Designing a minibinder against SsrA-binding protein

The starting design was an 88-residue helical minibinder against bacterial SsrA-binding protein, which works with tmRNA to rescue stalled ribosomes. Every structure and outcome here was computed, and none was measured.

Target: MDRKIVTTNRKAFHDYSIIEKYVAGIVLTGTEIKSIRKNAINLKDSFCKIEDNEIFLYKCHISPYEQGNRFNHEAERTRKLLLTKKEILKMQTKVKQDNYTIIPLEVFLSHGFAKIEIGLAKGKKLHDKRDDIAKKDQKREMDRASKIRY

Starting design: EELSFEEAMRRISRLLRRIMRRGGEEEYNYLYEFLQQLREGVDVEEEDVMEGGMDEFIEYMADRYNLTPEEREELERLLRLAIRAALR

In silico complex, binder last:
């Protein structure tokens, strides 16, 4: 499989309608890369912002690497994403005009490199009728267990 | 041309200092740590590394620091030499 998924922001898909997706590189330190290879990254509550024609990932938790020393990273430091100026401008226009937010959706390894998929997203207004049904059905989780296949 | 990993990284460092007047340590350290991980036995070829993220890094650098075509080509050449050394 060309893409090895490291983590997915499952809450984002519940809370938002995803309008467009972009794949970006992430400027990481070596300790962060090592932690990501161990799946020690969490996208919950993270978000992206465009500032000065650059795009940044905020509040993404990457656990310090256990064998790292004093040169380890700060877990929730702000990180720059690698996108072209054209892509950033396109997103910025839509964020301003349509009141979208930019949220991270998935971090994966591609050919050994950590990449992040981000989305232009719009919050789901009004309660989805299926949410009420899903709450009842989710109480039956003991009936079935699904494993991710390799 | 065939360089040791250390010589390739030294040339990259000199190029980055020439391109960037101040800063750039984060980008250099990212490259160094990334390329060190290739030396730990990742089963990829040079073009996989380029497609996996190094092309995007080169575009990011070219855009951020307004690289001339000559500087961009030199950066790519040096990165490919370092990648080959790391994969050996």
């Amino acid at each position: 499989m060309d893409r090895k998924i490291v983590t997915t922001n499952r809450k984002a898909f519940h809370d938002y309608s995803i309008i467009e997706k972009y794949v970006a590189g992430i400027v990481l330190t070596g300790t962060e890369i090592k932690s990501i290879r161990k799946n020690a990254i969490n996208l919950k509550d993270s978000f992206c912002k465009i500032e000065d024609n650059e795009i940044f990932l905020y509040k993404c938790h990457i656990s310090p690497y256990e064998q790292g020393n004093r040169f380890n990273h700060e877990a929730e430091r702000t990180r720059k994403l690698l996108l072209t100026k054209k892509e950033i401008l396109k997103m910025q226009t839509k964020v301003k005009q349509d009141n979208y937010t930019i949220i991270p959706l998935e971090v994966f390894l591609s050919h050994g490199f950590a990449k992040i998929e981000i989305g232009l997203a719009k919050g789901k207004k009004l309660h989805d009728k299926r949410d009420d049904i899903a709450k009842k059905d989710q109480k039956r989780e003991m009936d079935r267990a699904s494993k991710i296949r390799y | 041309e065939e360089l040791s990993f250390e010589e390739a990284m030294r040339r990259i460092s000199r190029l980055l200092r020439r391109i960037m007047r101040r800063g750039g340590e984060e980008e250099y350290n990212y490259l160094y740590e990334f390329l060190q991980q290739l030396r730990e036995g990742v089963d990829v070829e040079e073009e996989d590394v380029m497609e996996g993220g190094m092309d995007e890094f080169i575009e990011y650098m070219a855009d951020r620091y307004n690289l001339t075509p000559e500087e961009r080509e030199e950066l790519e050449r040096l990165l490919r030499l370092a990648i080959r050394a790391a994969l050996r």

The binder met the target with its second and third helices. On helix 2, Tyr30, Glu33 and Gln37 lay against target Leu28, Gly30 and Ile33, respectively. Binder Phe34, Val49 and Met54 gathered around target Phe113, while Phe57 and Tyr60 of helix 3 covered target Leu82. Salt bridges joined binder Glu56 to target Lys115 and binder Arg64 to target Glu54. Each candidate was made from, and compared with, the best design so far, called the template.

1. The variant with Tyr30 to His and Arg64 to Val was predicted to bind less tightly than the template. It could not be placed reliably, so its contacts were unknown. The smaller side chains may have cost packing against target Leu28, and valine could not supply the salt bridge to target Glu54. The starting design remained the template.

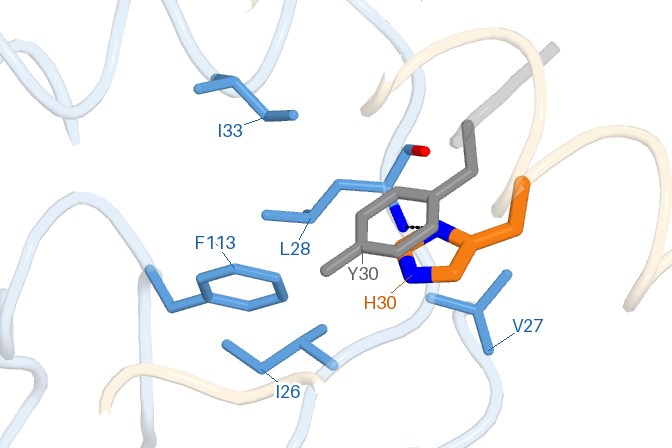
Tyr30 to His near target Val27 and Leu28, with the old side chain gray, the new one orange and target residues blue. In every panel, a dashed line is a polar contact in that particular model; the text counts only contacts that most of the models share.

2. Gln37 to Val, Val42 to Met and Tyr60 to Phe together greatly improved predicted binding. Gln37 had hydrogen-bonded to target Arg37, whereas valine nestled against target Gly30, Ile33 and Lys34. In the binder's loop, Met42 reached target Arg37 and Gly112, where the shorter valine had made no lasting contact. Phe60 gave up a hydrogen bond to target Lys80 but touched Leu83 as well as Leu82. Broader nonpolar packing was a plausible cause, though no mutation was tested alone. This candidate became the template.

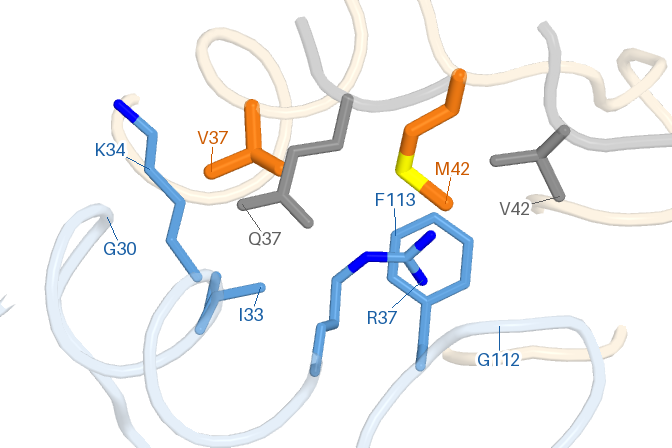
Gln37 to Val and Val42 to Met, with target Gly30, Ile33, Lys34, Arg37 and Gly112.

3. The variant carrying Glu26 to Asp, Val37 to Trp and Val49 to Leu lost much of its predicted affinity. No trustworthy pose emerged. Tryptophan may have been too bulky for valine's place against the target helix at Gly30 and Ile33, and the shorter aspartate may have strained the salt bridge from binder position 26 to target Lys80.

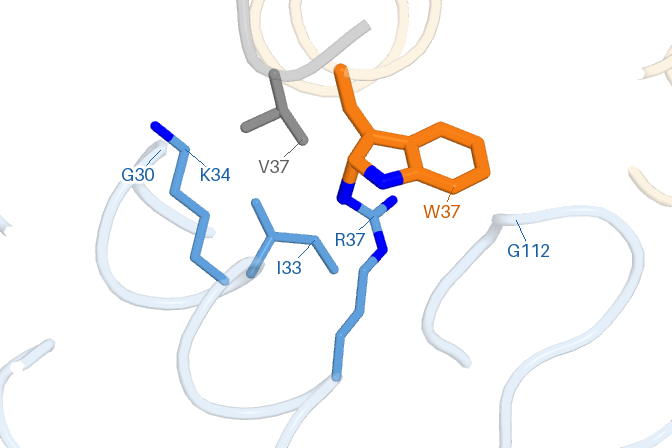
Val37 to Trp beside target Gly30, Ile33 and Lys34.

4. Phe60 to Tyr with Arg64 to Tyr pushed modelled binding sharply downward. Tyr60 recovered its hydrogen bond to target Lys80, but position 64 exchanged its salt bridge with target Glu54 for a hydrogen bond to the backbone of target Asn53. Helix 2 also lost packing on target Val27 and Leu28. A neutral hydroxyl was perhaps a poor substitute for arginine's charge.

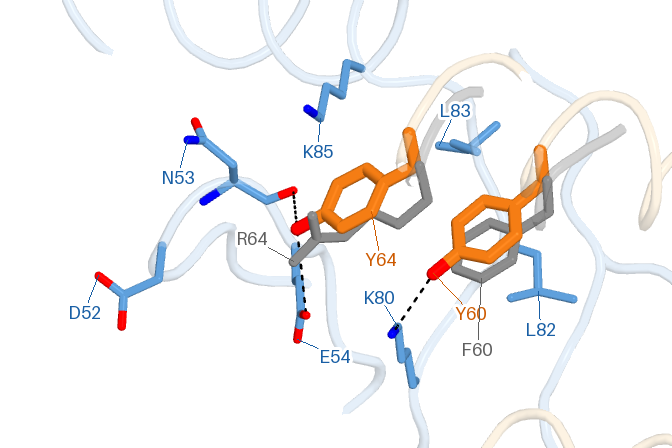
Phe60 to Tyr and Arg64 to Tyr, with target Asn53, Glu54, Lys80 and Leu82.

5. Glu56 to His with Asp63 to Lys was predicted to be a major setback. The binder's placement became uncertain. In the template, Glu56 only grazed target Lys115, while Asp63 lay against target Thr84 and hydrogen-bonded with Lys85. Removing acids near these lysines, and adding a positive charge, probably made the surfaces less complementary.

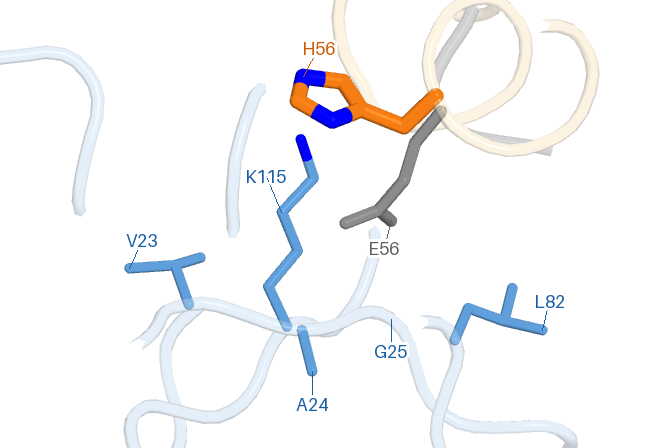
Glu56 to His, overlaid on the template's pose, near target Gly25, Leu82 and Lys115.

6. Following Glu40 to Asp and Asp63 to Tyr, computed affinity fell far below the template's. With no dependable pose, only the old contacts offered clues. Shortening binder Glu40 could have weakened its salt bridge to target Lys34, and a large ring may have fitted poorly beside target Thr84 and Lys85.

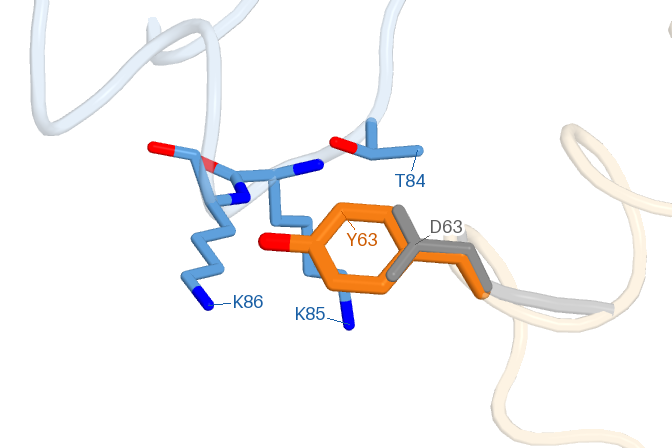
Asp63 to Tyr, overlaid on the template's pose, near target Thr84, Lys85 and Lys86.

7. The Phe34 to Trp and Arg64 to Tyr variant was expected to bind far less tightly than the template. Trp34 added target Gly112 to its neighbours Ile33 and Phe113, and Tyr64 replaced the salt bridge to target Glu54 with a hydrogen bond. Binder Tyr30 and Phe57 gained packing, but Val37 lost touch with target Gly30 and Lys34, and binder Glu26 lost its salt bridge to target Lys80. The new contacts apparently did not repay those losses.

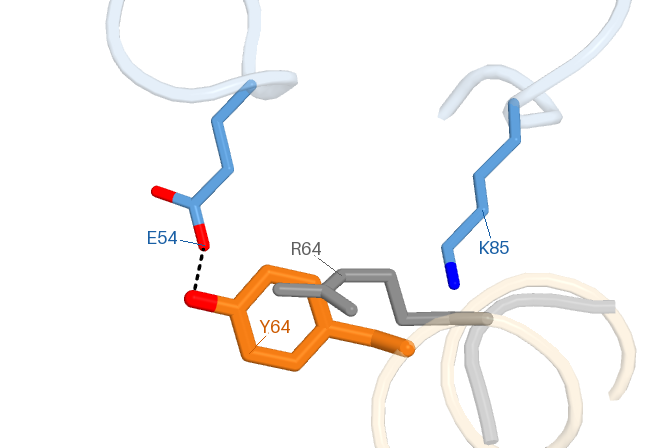
Arg64 to Tyr with target Glu54 and Lys85.

8. Tyr30 to Val with Asp48 to Glu severely impaired predicted binding. The tyrosine ring had spanned target Val27, Leu28 and Leu82, a hydrophobic patch that valine was probably too small to cover. Binder Asp48 had rested on target His111, but the variant's pose was too uncertain to show what lengthening it did.

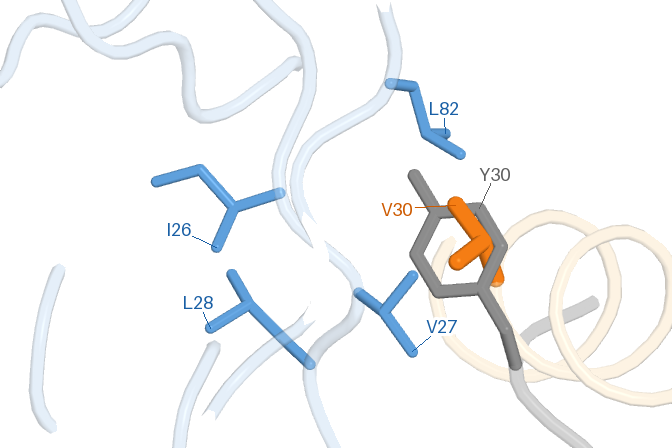
Tyr30 to Val facing target Val27, Leu28 and Leu82.

9. The variant with Tyr30 to Trp, Phe34 to Ile and Met42 to Phe lost a great deal of modelled affinity. It had no convincing placement. The old side chains had covered a stretch including target Leu28, Ile33, Arg37 and Phe113. Their replacements were all hydrophobic, which suggested that shape mattered here as well.

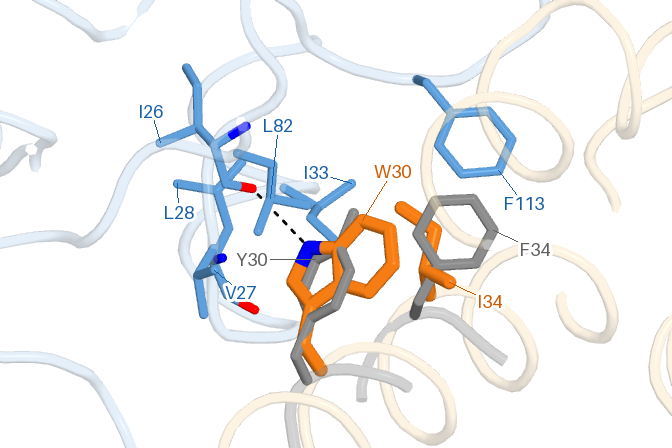
Tyr30 to Trp and Phe34 to Ile, with target Leu28, Ile33, Leu82 and Phe113.

10. Glu33 to Tyr, Glu51 to Phe and Arg64 to Tyr drove predicted binding steeply downward. The new contacts could not be determined. Binder Glu51 had lacked a steady partner, so the likelier costs were Glu33's hydrogen bond to the backbone of target Gly30 and the arginine's salt bridge to target Glu54.

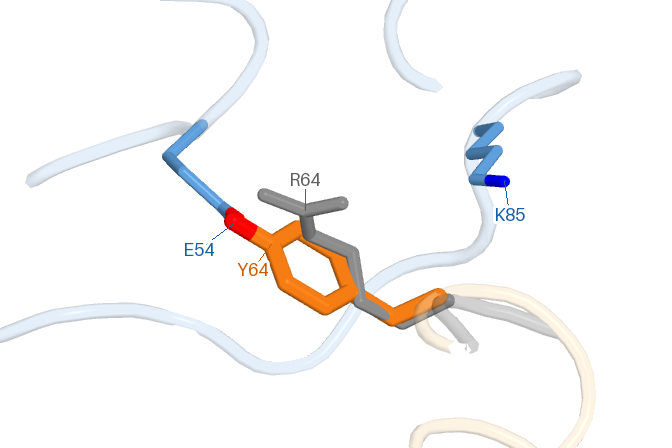
Arg64 to Tyr, overlaid on the template's pose, beside target Glu54 and Lys85.

11. Glu33 to Lys, Asp48 to Gly and Val49 to Ala amounted to a large computed setback. Again the pose was unresolved. Lysine's side chain could not accept a hydrogen bond from the backbone of target Gly30, and the two truncations presumably reduced packing on target His111 and Phe113. Glycine may also have loosened helix 3. Candidate 2 was still the template.

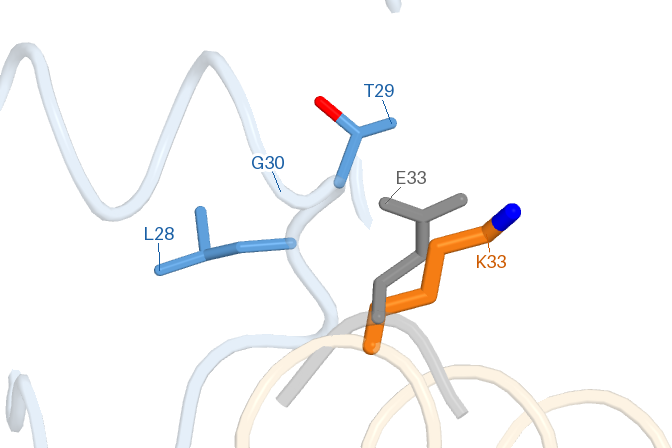
Glu33 to Lys near target Leu28, Thr29 and Gly30.

12. Following Phe34 to Val and Phe60 to Tyr, predicted affinity increased over the template's. Val34 let go of target Ile33 but kept Phe113, which binder Leu38 now also reached. Tyr60 stayed on target Leu82 and hydrogen-bonded to Glu54. Binder Asp48 and Glu51 gained hydrogen bonds to target His111 and Lys115, respectively, although Tyr30 and Val37 on helix 2 shed some packing. The smaller residue at 34 may have let the helices settle differently. Tyr60 had also appeared in candidate 4, so its company evidently mattered. Both mutations were carried forward.

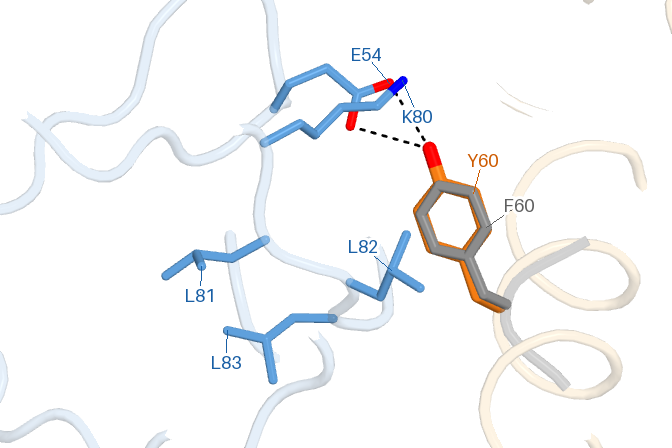
Phe60 to Tyr with target Glu54, Lys80 and Leu82.

13. The variant with Val44 to Lys, Glu56 to Tyr and Tyr60 to Val was modelled as binding much less tightly. Tyr56 traded a hydrogen bond to the target backbone at Gly25 for bonds at Val23 and Leu82. Val60 still touched target Leu82 but lost the hydrogen bond to Glu54. In the binder's loop, position 44 lost its faint contact with target His111, and binder Met42 left target Gly112 and Phe113. These losses may have outweighed the gains, and the template stood.

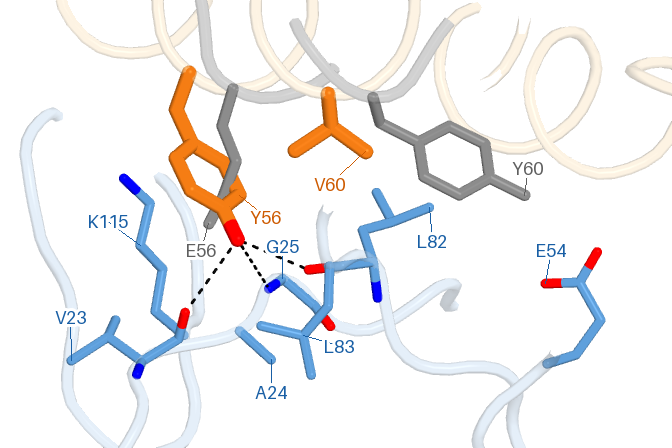
Glu56 to Tyr and Tyr60 to Val, with target Val23, Gly25, Glu54 and Leu82.

14. Ser13 to Arg, Leu15 to Phe and Glu33 to Asp improved predicted binding. The two helix 1 positions had no steady target contact before or after. Asp33, like the glutamate, lay on target Thr29 and Gly30 and hydrogen-bonded to the latter's backbone. The contacts did not explain the gain. All three mutations entered the template.

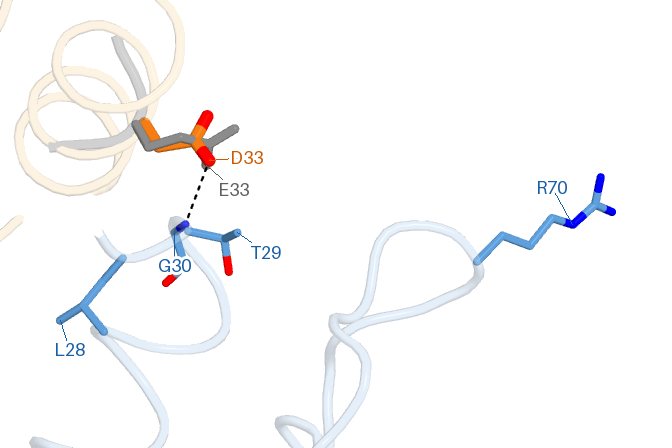
Glu33 to Asp beside target Thr29 and Gly30.

15. Taken alone, the Glu56 to Pro variant gained predicted affinity. Glutamate had hydrogen-bonded to the backbone of target Gly25 and leaned on Lys115, whereas proline fitted against target Gly25, Leu82 and Lys115. Binder Met42 exchanged target Gly112 for Arg37, binder Asp48 added packing on target His111, and binder Leu38 left target Phe113. Proline often disrupts helices, but here its compact nonpolar ring seemed to suit the face of the target's strands. The mutation was kept.

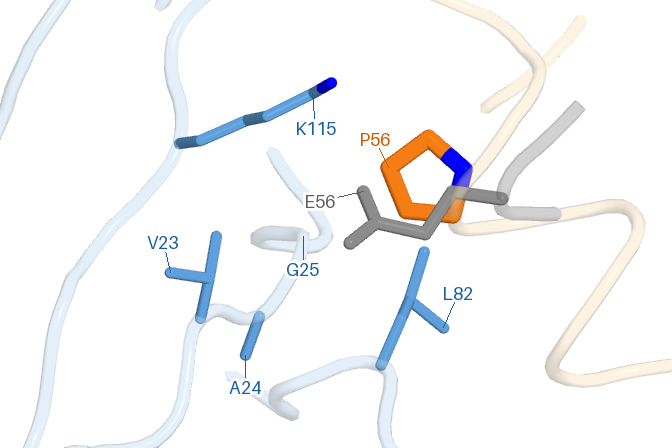
Glu56 to Pro with target Gly25, Leu82 and Lys115.

16. Glu51 to Arg, Asp55 to Tyr and Ile83 to Ala pushed computed binding far downward. Glu51 had hydrogen-bonded to target His111 and, through backbone, to Lys115, while arginine merely brushed the histidine. Binder Asp48 lost its hydrogen bond to that histidine too, and Pro56 left target Gly25. Binder positions 55 and 83 had no steady target contact either way, so disruption around target His111 was the most direct explanation, though effects on the fold remained possible. The template was unchanged.

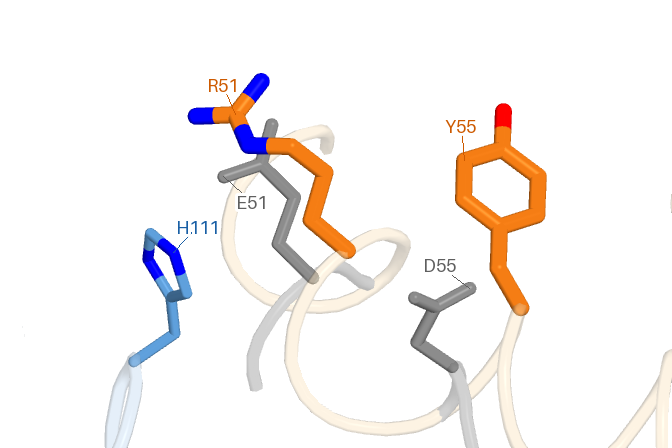
Glu51 to Arg and Asp55 to Tyr, with target His111.

The best design was candidate 15, predicted to bind far better than the start. It carried Ser13 to Arg, Leu15 to Phe, Glu33 to Asp, Phe34 to Val, Gln37 to Val, Val42 to Met and Glu56 to Pro, with position 60 back at tyrosine.

Final design: EELSFEEAMRRIRRFLRRIMRRGGEEEYNYLYDVLQVLREGMDVEEEDVMEGGMDPFIEYMADRYNLTPEEREELERLLRLAIRAALR

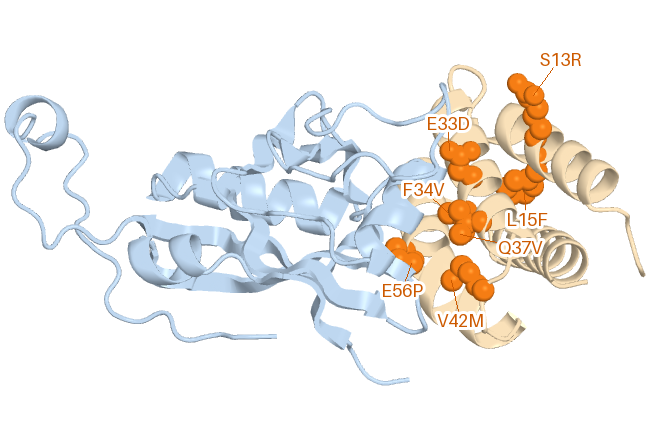
The final complex, with the target pale blue, the binder pale orange and side chains that differ from the start as orange spheres.

The predictions favored a closely fitted nonpolar centre. Binder Tyr30 covered target Val27, Leu28 and Leu82, and compact valines at 34 and 37 met target Ile33. Binder Val34, Met42 and Val49 surrounded target Phe113, while Pro56 and an aromatic ring at 60 lay on target Leu82.

Around that centre, they favored matched polar groups: binder Glu26 and Glu27 for target Lys80, binder Glu40 for target Lys34, and binder Arg64 for target Glu54. Acidic hydrogen-bond acceptors served at binder positions 48 and 51 for target His111, and at 33 and 63 for the target backbone.

The predictions disfavored candidates that replaced binder Tyr30, Asp63 or Arg64, put tryptophan at 34 or 37, or reversed the charge at 33 or 51. Only Glu56 to Pro was tested alone, so the other preferences remained inferences from combined mutations.